# Designing an antibody Fv against Hfq

The target is the RNA chaperone Hfq from Spirochaetia: MSTRQHRSDQDQIIEKAKKKASRLTLYLKNGVPVRGKVMAHDSHTVYVITDKSPTLVFKHSISSVFPVRHPVPGKP

The starting Fv, with VH and VL each numbered sequentially: VH: QVQLVQSGAEVKKPGASVKVSCKAFGYTSTFYLIHWVRQAPGQGLEWVGWIFIYNGDTNYAQKFQGRVTMTRDTSISTAYMELSRLRSDDTAVYYCARQNPKYIAFDIWGQGTMVTVSS VL: DIQMTQSPSSVSASVGDRVTIACRASESIGNDLNWYQQRPGKAPQLLIYAASNLQSGVPSRFSGSGSGTDFTLTINSLQPEDFATYYCQQTDSYPFTFGGGTKLEIK

All structures and outcomes here come from computed predictions of the interface, not from measurements.

1. The first variant combines VH I104->K and VL S28->N; predicted binding drops sharply from that of the starting design. VH I104 rests against target K37 and M39, while VL S28 has no stable contact. The variant cannot be placed reliably on the target. A lysine beside target K37 could exchange nonpolar packing for charge repulsion, although the two replacements are not tested separately. The start remains the running best.

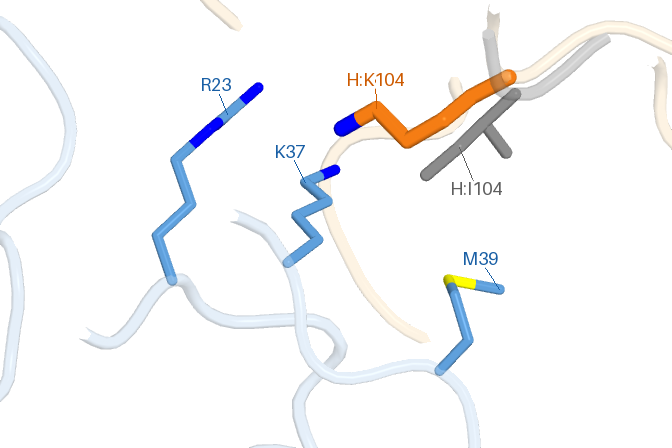
VH I104->K laid onto the earlier design's pose, with the old side chain gray, the new one orange, and target R23, K37 and M39 blue. Throughout, dashed lines are the polar contacts of just the one model drawn; the text goes by what most predictions agree on, which may be fewer bonds.

2. With VH P101->G in place, the binder is predicted to outbind the running best. This CDR-H3 proline only grazes target Y47, I49 and P54, and glycine grazes P54 alone. Elsewhere, the VH F31 backbone gains a hydrogen bond to target Y47, while VH I104 loses its packing against target K37 and VL D32 its salt bridge to target R23. Glycine, small and flexible, may let the loop settle more comfortably. The replacement is carried forward.

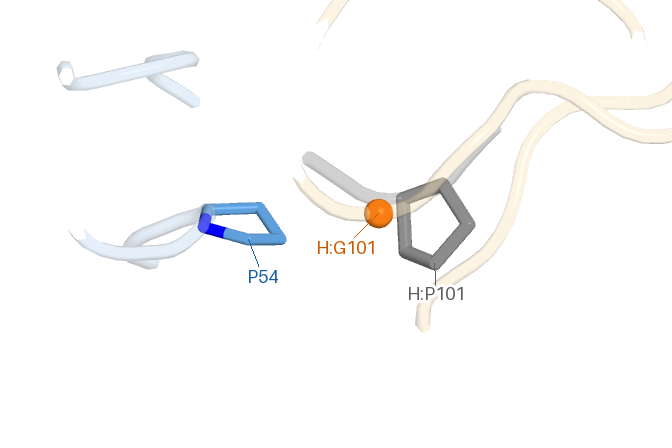
VH P101->G beside target P54.

3. Should VH L33->Y and VH T58->F be adopted, the target is expected to be held more weakly. In CDR-H1, VH L33 lies against target Y47, whereas tyrosine meets target M39 and A40. The hydrogen bond from VH F31 to target Y47 disappears, as does the packing of VH Y54 against target L56. VH position 58 bonds to target K18 through its backbone with either side chain, so the bulkier residue at 33 is the likelier cause, though this is unproven. Neither replacement is kept.

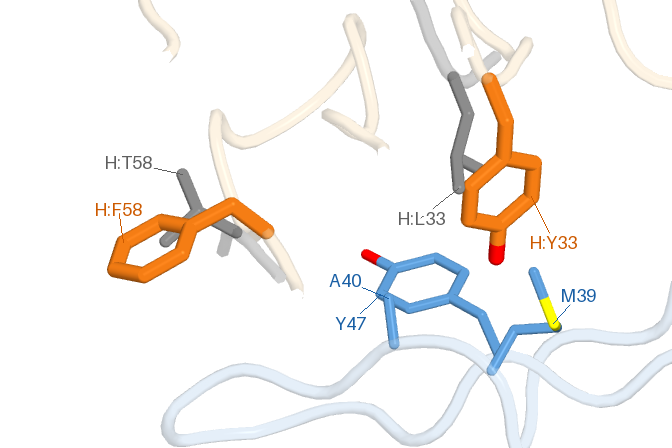
VH L33->Y and VH T58->F with target M39, A40 and Y47.

4. For VH Q99->S with VL S28->V, predicted affinity is diminished versus the running best. VH Q99 in CDR-H3 brushes target M39 and I49, and VL S28 in CDR-L1 brushes target P76; neither new residue keeps a stable contact. Other binder residues gain contacts with target R23 and K37, so the contacts do not readily explain the decline. The pair is set aside.

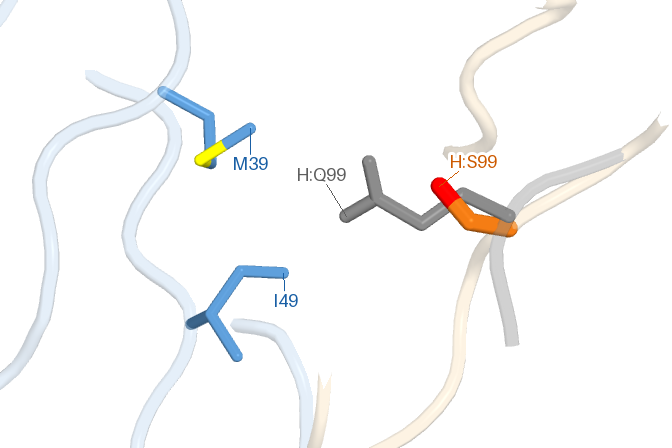
VH Q99->S near target M39 and I49.

5. VH Q99->E, when placed in the running best, unfavorably shifts modelled binding. Glutamate packs against target I49 more fully than glutamine does, but holding a charge against a nonpolar side chain may cost more in lost hydration than the packing repays. Glutamine stays.

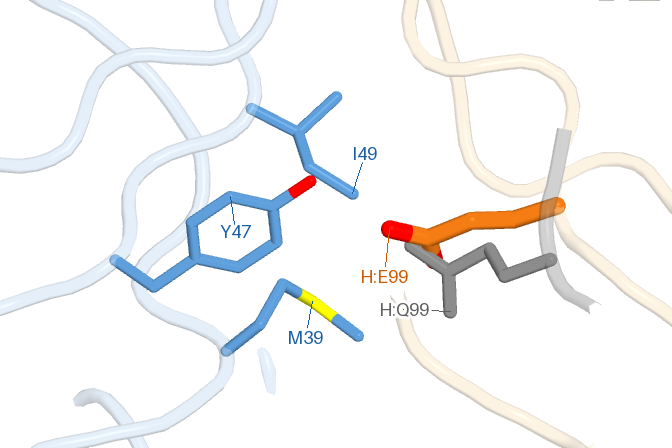
VH Q99->E with target M39, Y47 and I49.

6. This variant tries VH Y54->N; binding drops, according to the model. The CDR-H2 tyrosine leans on target L56, a contact the shorter, polar asparagine does not maintain. Neighboring VH N55 also loses its hydrogen bond to target D42. The ring probably both covers the leucine and steadies the loop. The running best is unchanged.

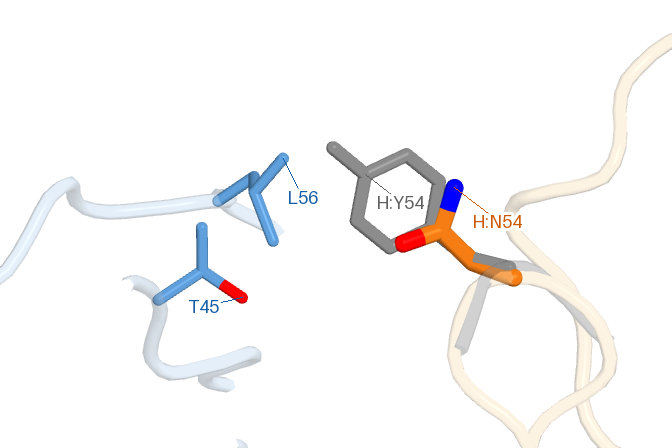
VH Y54->N near target T45 and L56.

7. With VH Y54->H and VL S28->N in place, the binder is predicted to underperform the running best. Histidine loses the packing against target L56, and VL N28 loses the faint contact with target P76. A smaller, more polar ring may be a poor partner for leucine, consistent with variant 6, but the VL replacement could also contribute. Neither is carried forward.

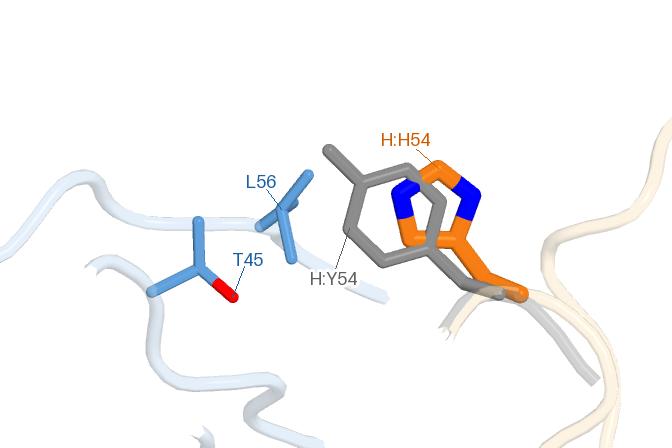
VH Y54->H near target T45 and L56.

8. Should VH G101->H be adopted, the target is expected to be held more weakly. Histidine packs against target P54, which glycine only skims, so the added contact does not explain the result. Since glycine also outranks proline here, small size or backbone freedom seems to matter more than touching the target. Glycine stays.

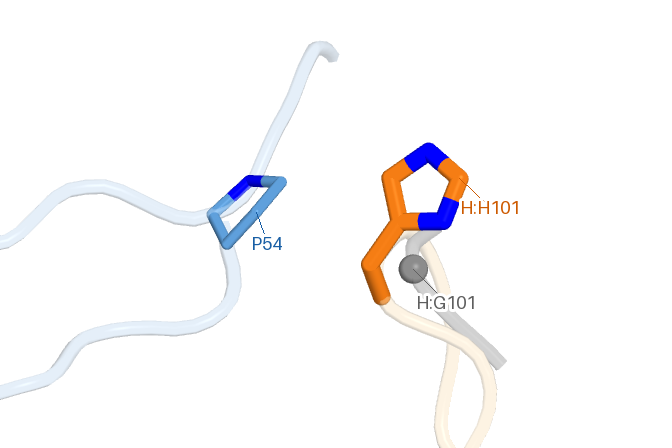
VH G101->H beside target P54.

9. For VH F52->G, computed affinity is greatly diminished versus the running best. This CDR-H2 phenylalanine sits against target A40 and Y47, and without it no reliable binding arrangement emerges. Removing the ring probably leaves a gap in a central nonpolar contact, and glycine may loosen the loop as well. Phenylalanine is retained.

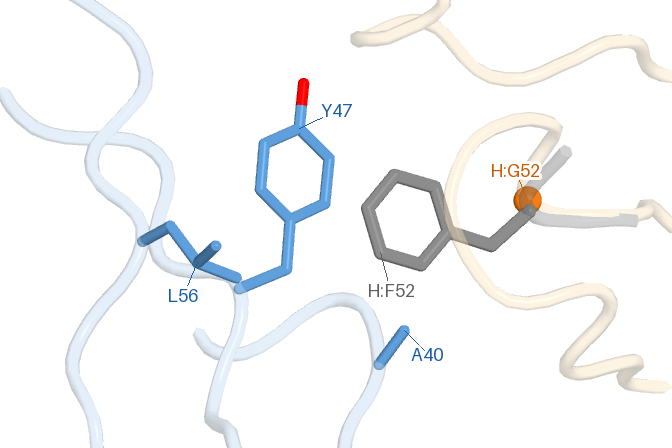
VH F52->G with target A40, Y47 and L56.

10. VH F52->H and VH D57->Y, when placed in the running best, shift predicted binding very unfavorably. VH D57, also in CDR-H2, forms a salt bridge with target K18, touches target A40 and hydrogen-bonds to the backbone of target H41. Tyrosine removes that charge, while histidine makes the ring facing target A40 and Y47 more polar. The variant's placement is too uncertain to show new contacts, and either replacement could be responsible. Both are dropped.

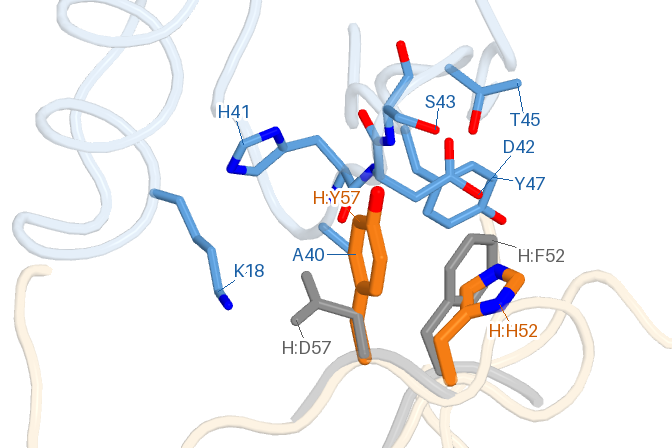
VH F52->H and VH D57->Y laid onto the earlier design's pose, with target K18, A40, H41, D42 and Y47.

11. This variant pairs VH Y54->N with VL Y94->I; binding rises, according to the model. In CDR-L3, VL Y94 lies against target K19 and A21. Isoleucine instead meets target K19 and K20 and forms a backbone-to-backbone hydrogen bond with K20. VH W50 gives up packing against target K18 and A40 but gains a bond to the backbone of target M39. VH N54 again lacks the contact with target L56. Because that replacement alone is unfavorable on the same background in variant 6, the gain points to VL I94, whose smaller side chain may let the backbones approach. Both replacements are carried forward.

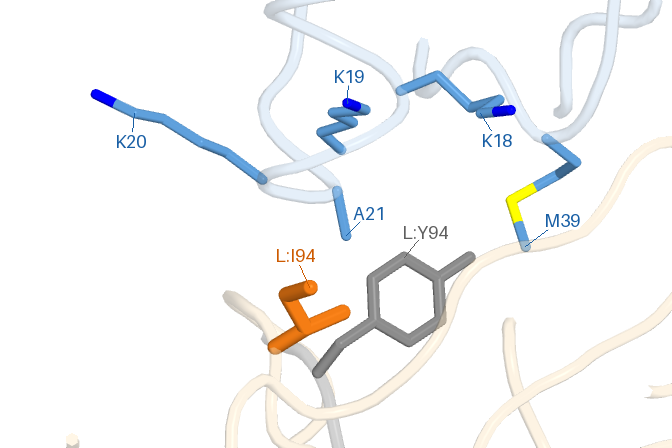
VL Y94->I with target K18, K19, K20, A21 and M39.

12. With VL I94->A in place, the binder is predicted to outbind the running best. Alanine gives up packing against target K19 but keeps both the packing and the backbone bond with target K20. New hydrogen bonds run from VH N59 to the backbone of target K19 and from VL S93 to that of target K20. The progression from tyrosine through isoleucine to alanine suggests that less bulk here lets neighbors reach the target's main chain. This variant becomes the running best.

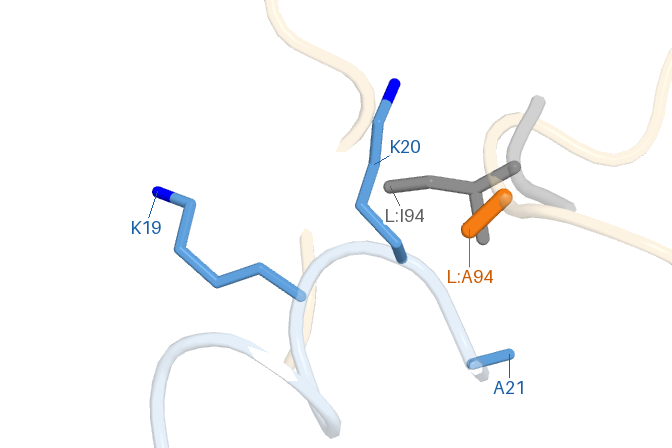
VL I94->A beside target K19, K20 and A21.

13. Should VH L33->R and VL G30->L be adopted, the target is expected to be held far more weakly. VH L33 now rests against target M39 and Y47; arginine keeps M39 and bonds to its backbone, but loses Y47. VL G30 has no stable contact, whereas leucine reaches target R23 and H70. The binder shifts on the target, separating VH F31 from target L56 and costing VH W50 its packing and hydrogen bond with target M39. The new contacts seem to come at the expense of a better overall fit, though neither replacement can be singled out. Neither is kept.

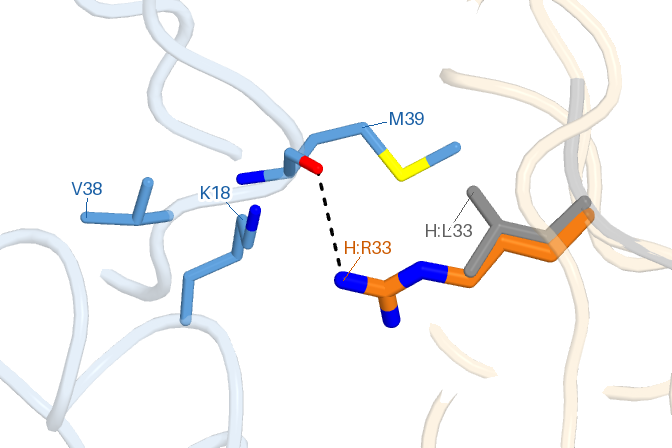
VH L33->R with target K18, V38 and M39, the old binder laid onto the new pose.

14. For VH D57->K with VH N59->D, predicted affinity is greatly diminished versus the running best. VH D57 pairs with the charge of target K18, and VH N59 hydrogen-bonds to the backbone of target K18 and K19. No dependable complex is predicted for the variant. Lysine would plausibly repel target K18, and aspartate lacks the amide with which asparagine donates hydrogen bonds, so either or both may be at fault. The earlier residues stay.

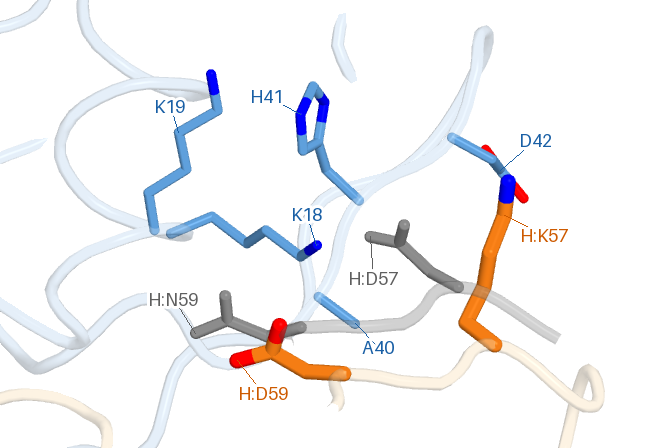
VH D57->K and VH N59->D with target K18, K19, A40, H41 and D42.

15. VL S93->Q, when placed in the running best, leaves modelled binding about where it was. The CDR-L3 serine bonds to the backbone of target K20, while the longer glutamine hydrogen-bonds to that lysine and packs against it. One polar interaction appears to stand in for another, and serine is retained.

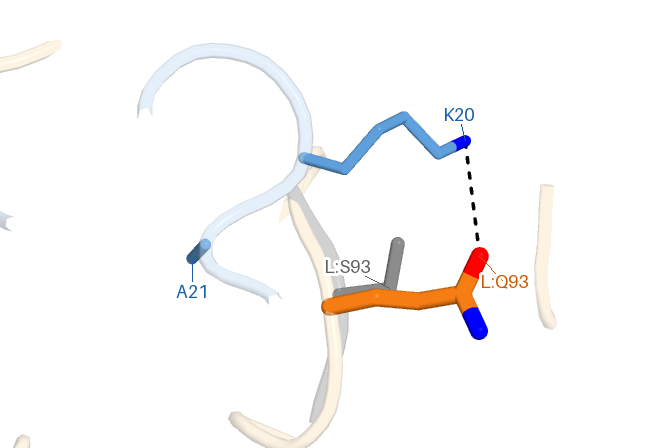
VL S93->Q beside target K20 and A21.

The best design overall is variant 12: VH: QVQLVQSGAEVKKPGASVKVSCKAFGYTSTFYLIHWVRQAPGQGLEWVGWIFINNGDTNYAQKFQGRVTMTRDTSISTAYMELSRLRSDDTAVYYCARQNGKYIAFDIWGQGTMVTVSS VL: DIQMTQSPSSVSASVGDRVTIACRASESIGNDLNWYQQRPGKAPQLLIYAASNLQSGVPSRFSGSGSGTDFTLTINSLQPEDFATYYCQQTDSAPFTFGGGTKLEIK

It differs from the start by VH Y54->N, VH P101->G and VL Y94->A. It is predicted to bind far better, and its interface is modelled with confidence.

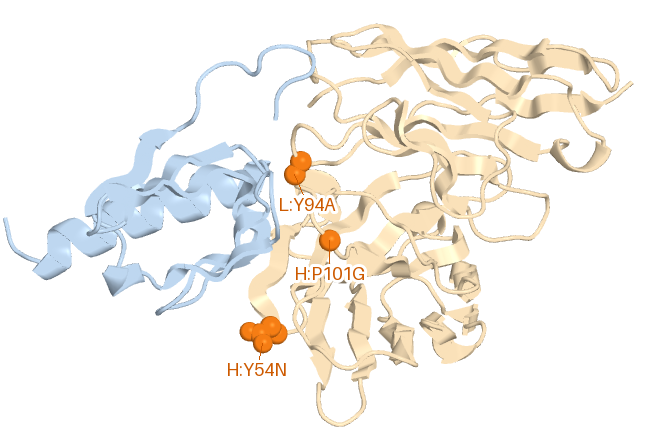
The whole final complex, with the target pale blue, the binder pale orange and the side chains that differ from the start as orange spheres.

For this target, the predictions favor aromatic and aliphatic side chains over the patch formed by target M39, A40, Y47 and L56. VH F31, L33, W50, F52 and I104 supply them, with the clearest single-replacement evidence for F52. Tyrosine at VH 54 is also preferred to asparagine when compared directly, even though the best design carries asparagine.

Around that patch, they favor acidic partners for the target's lysines: VH D57 for target K18 and VL D32 for target K37. Hydrogen bonds complete the fit, from VH T58, VH N59, VL S93 and VL A94 to target K18 through K20, and from the backbones of VL T91 and D92 to target K37. Small residues do best at VH 101 and VL 94, glutamine is preferred at VH 99, and VL 93 accepts serine or glutamine.

The predictions argue against removing the VH F52 ring or adding bulk at VH 101 or VL 94. Paired replacements also caution, less conclusively, against larger residues at VH 33 and positive charges at VH 57 or 104, which face target lysines. Extra contacts alone are a poor guide here, since several variants gain them while predicted binding falls.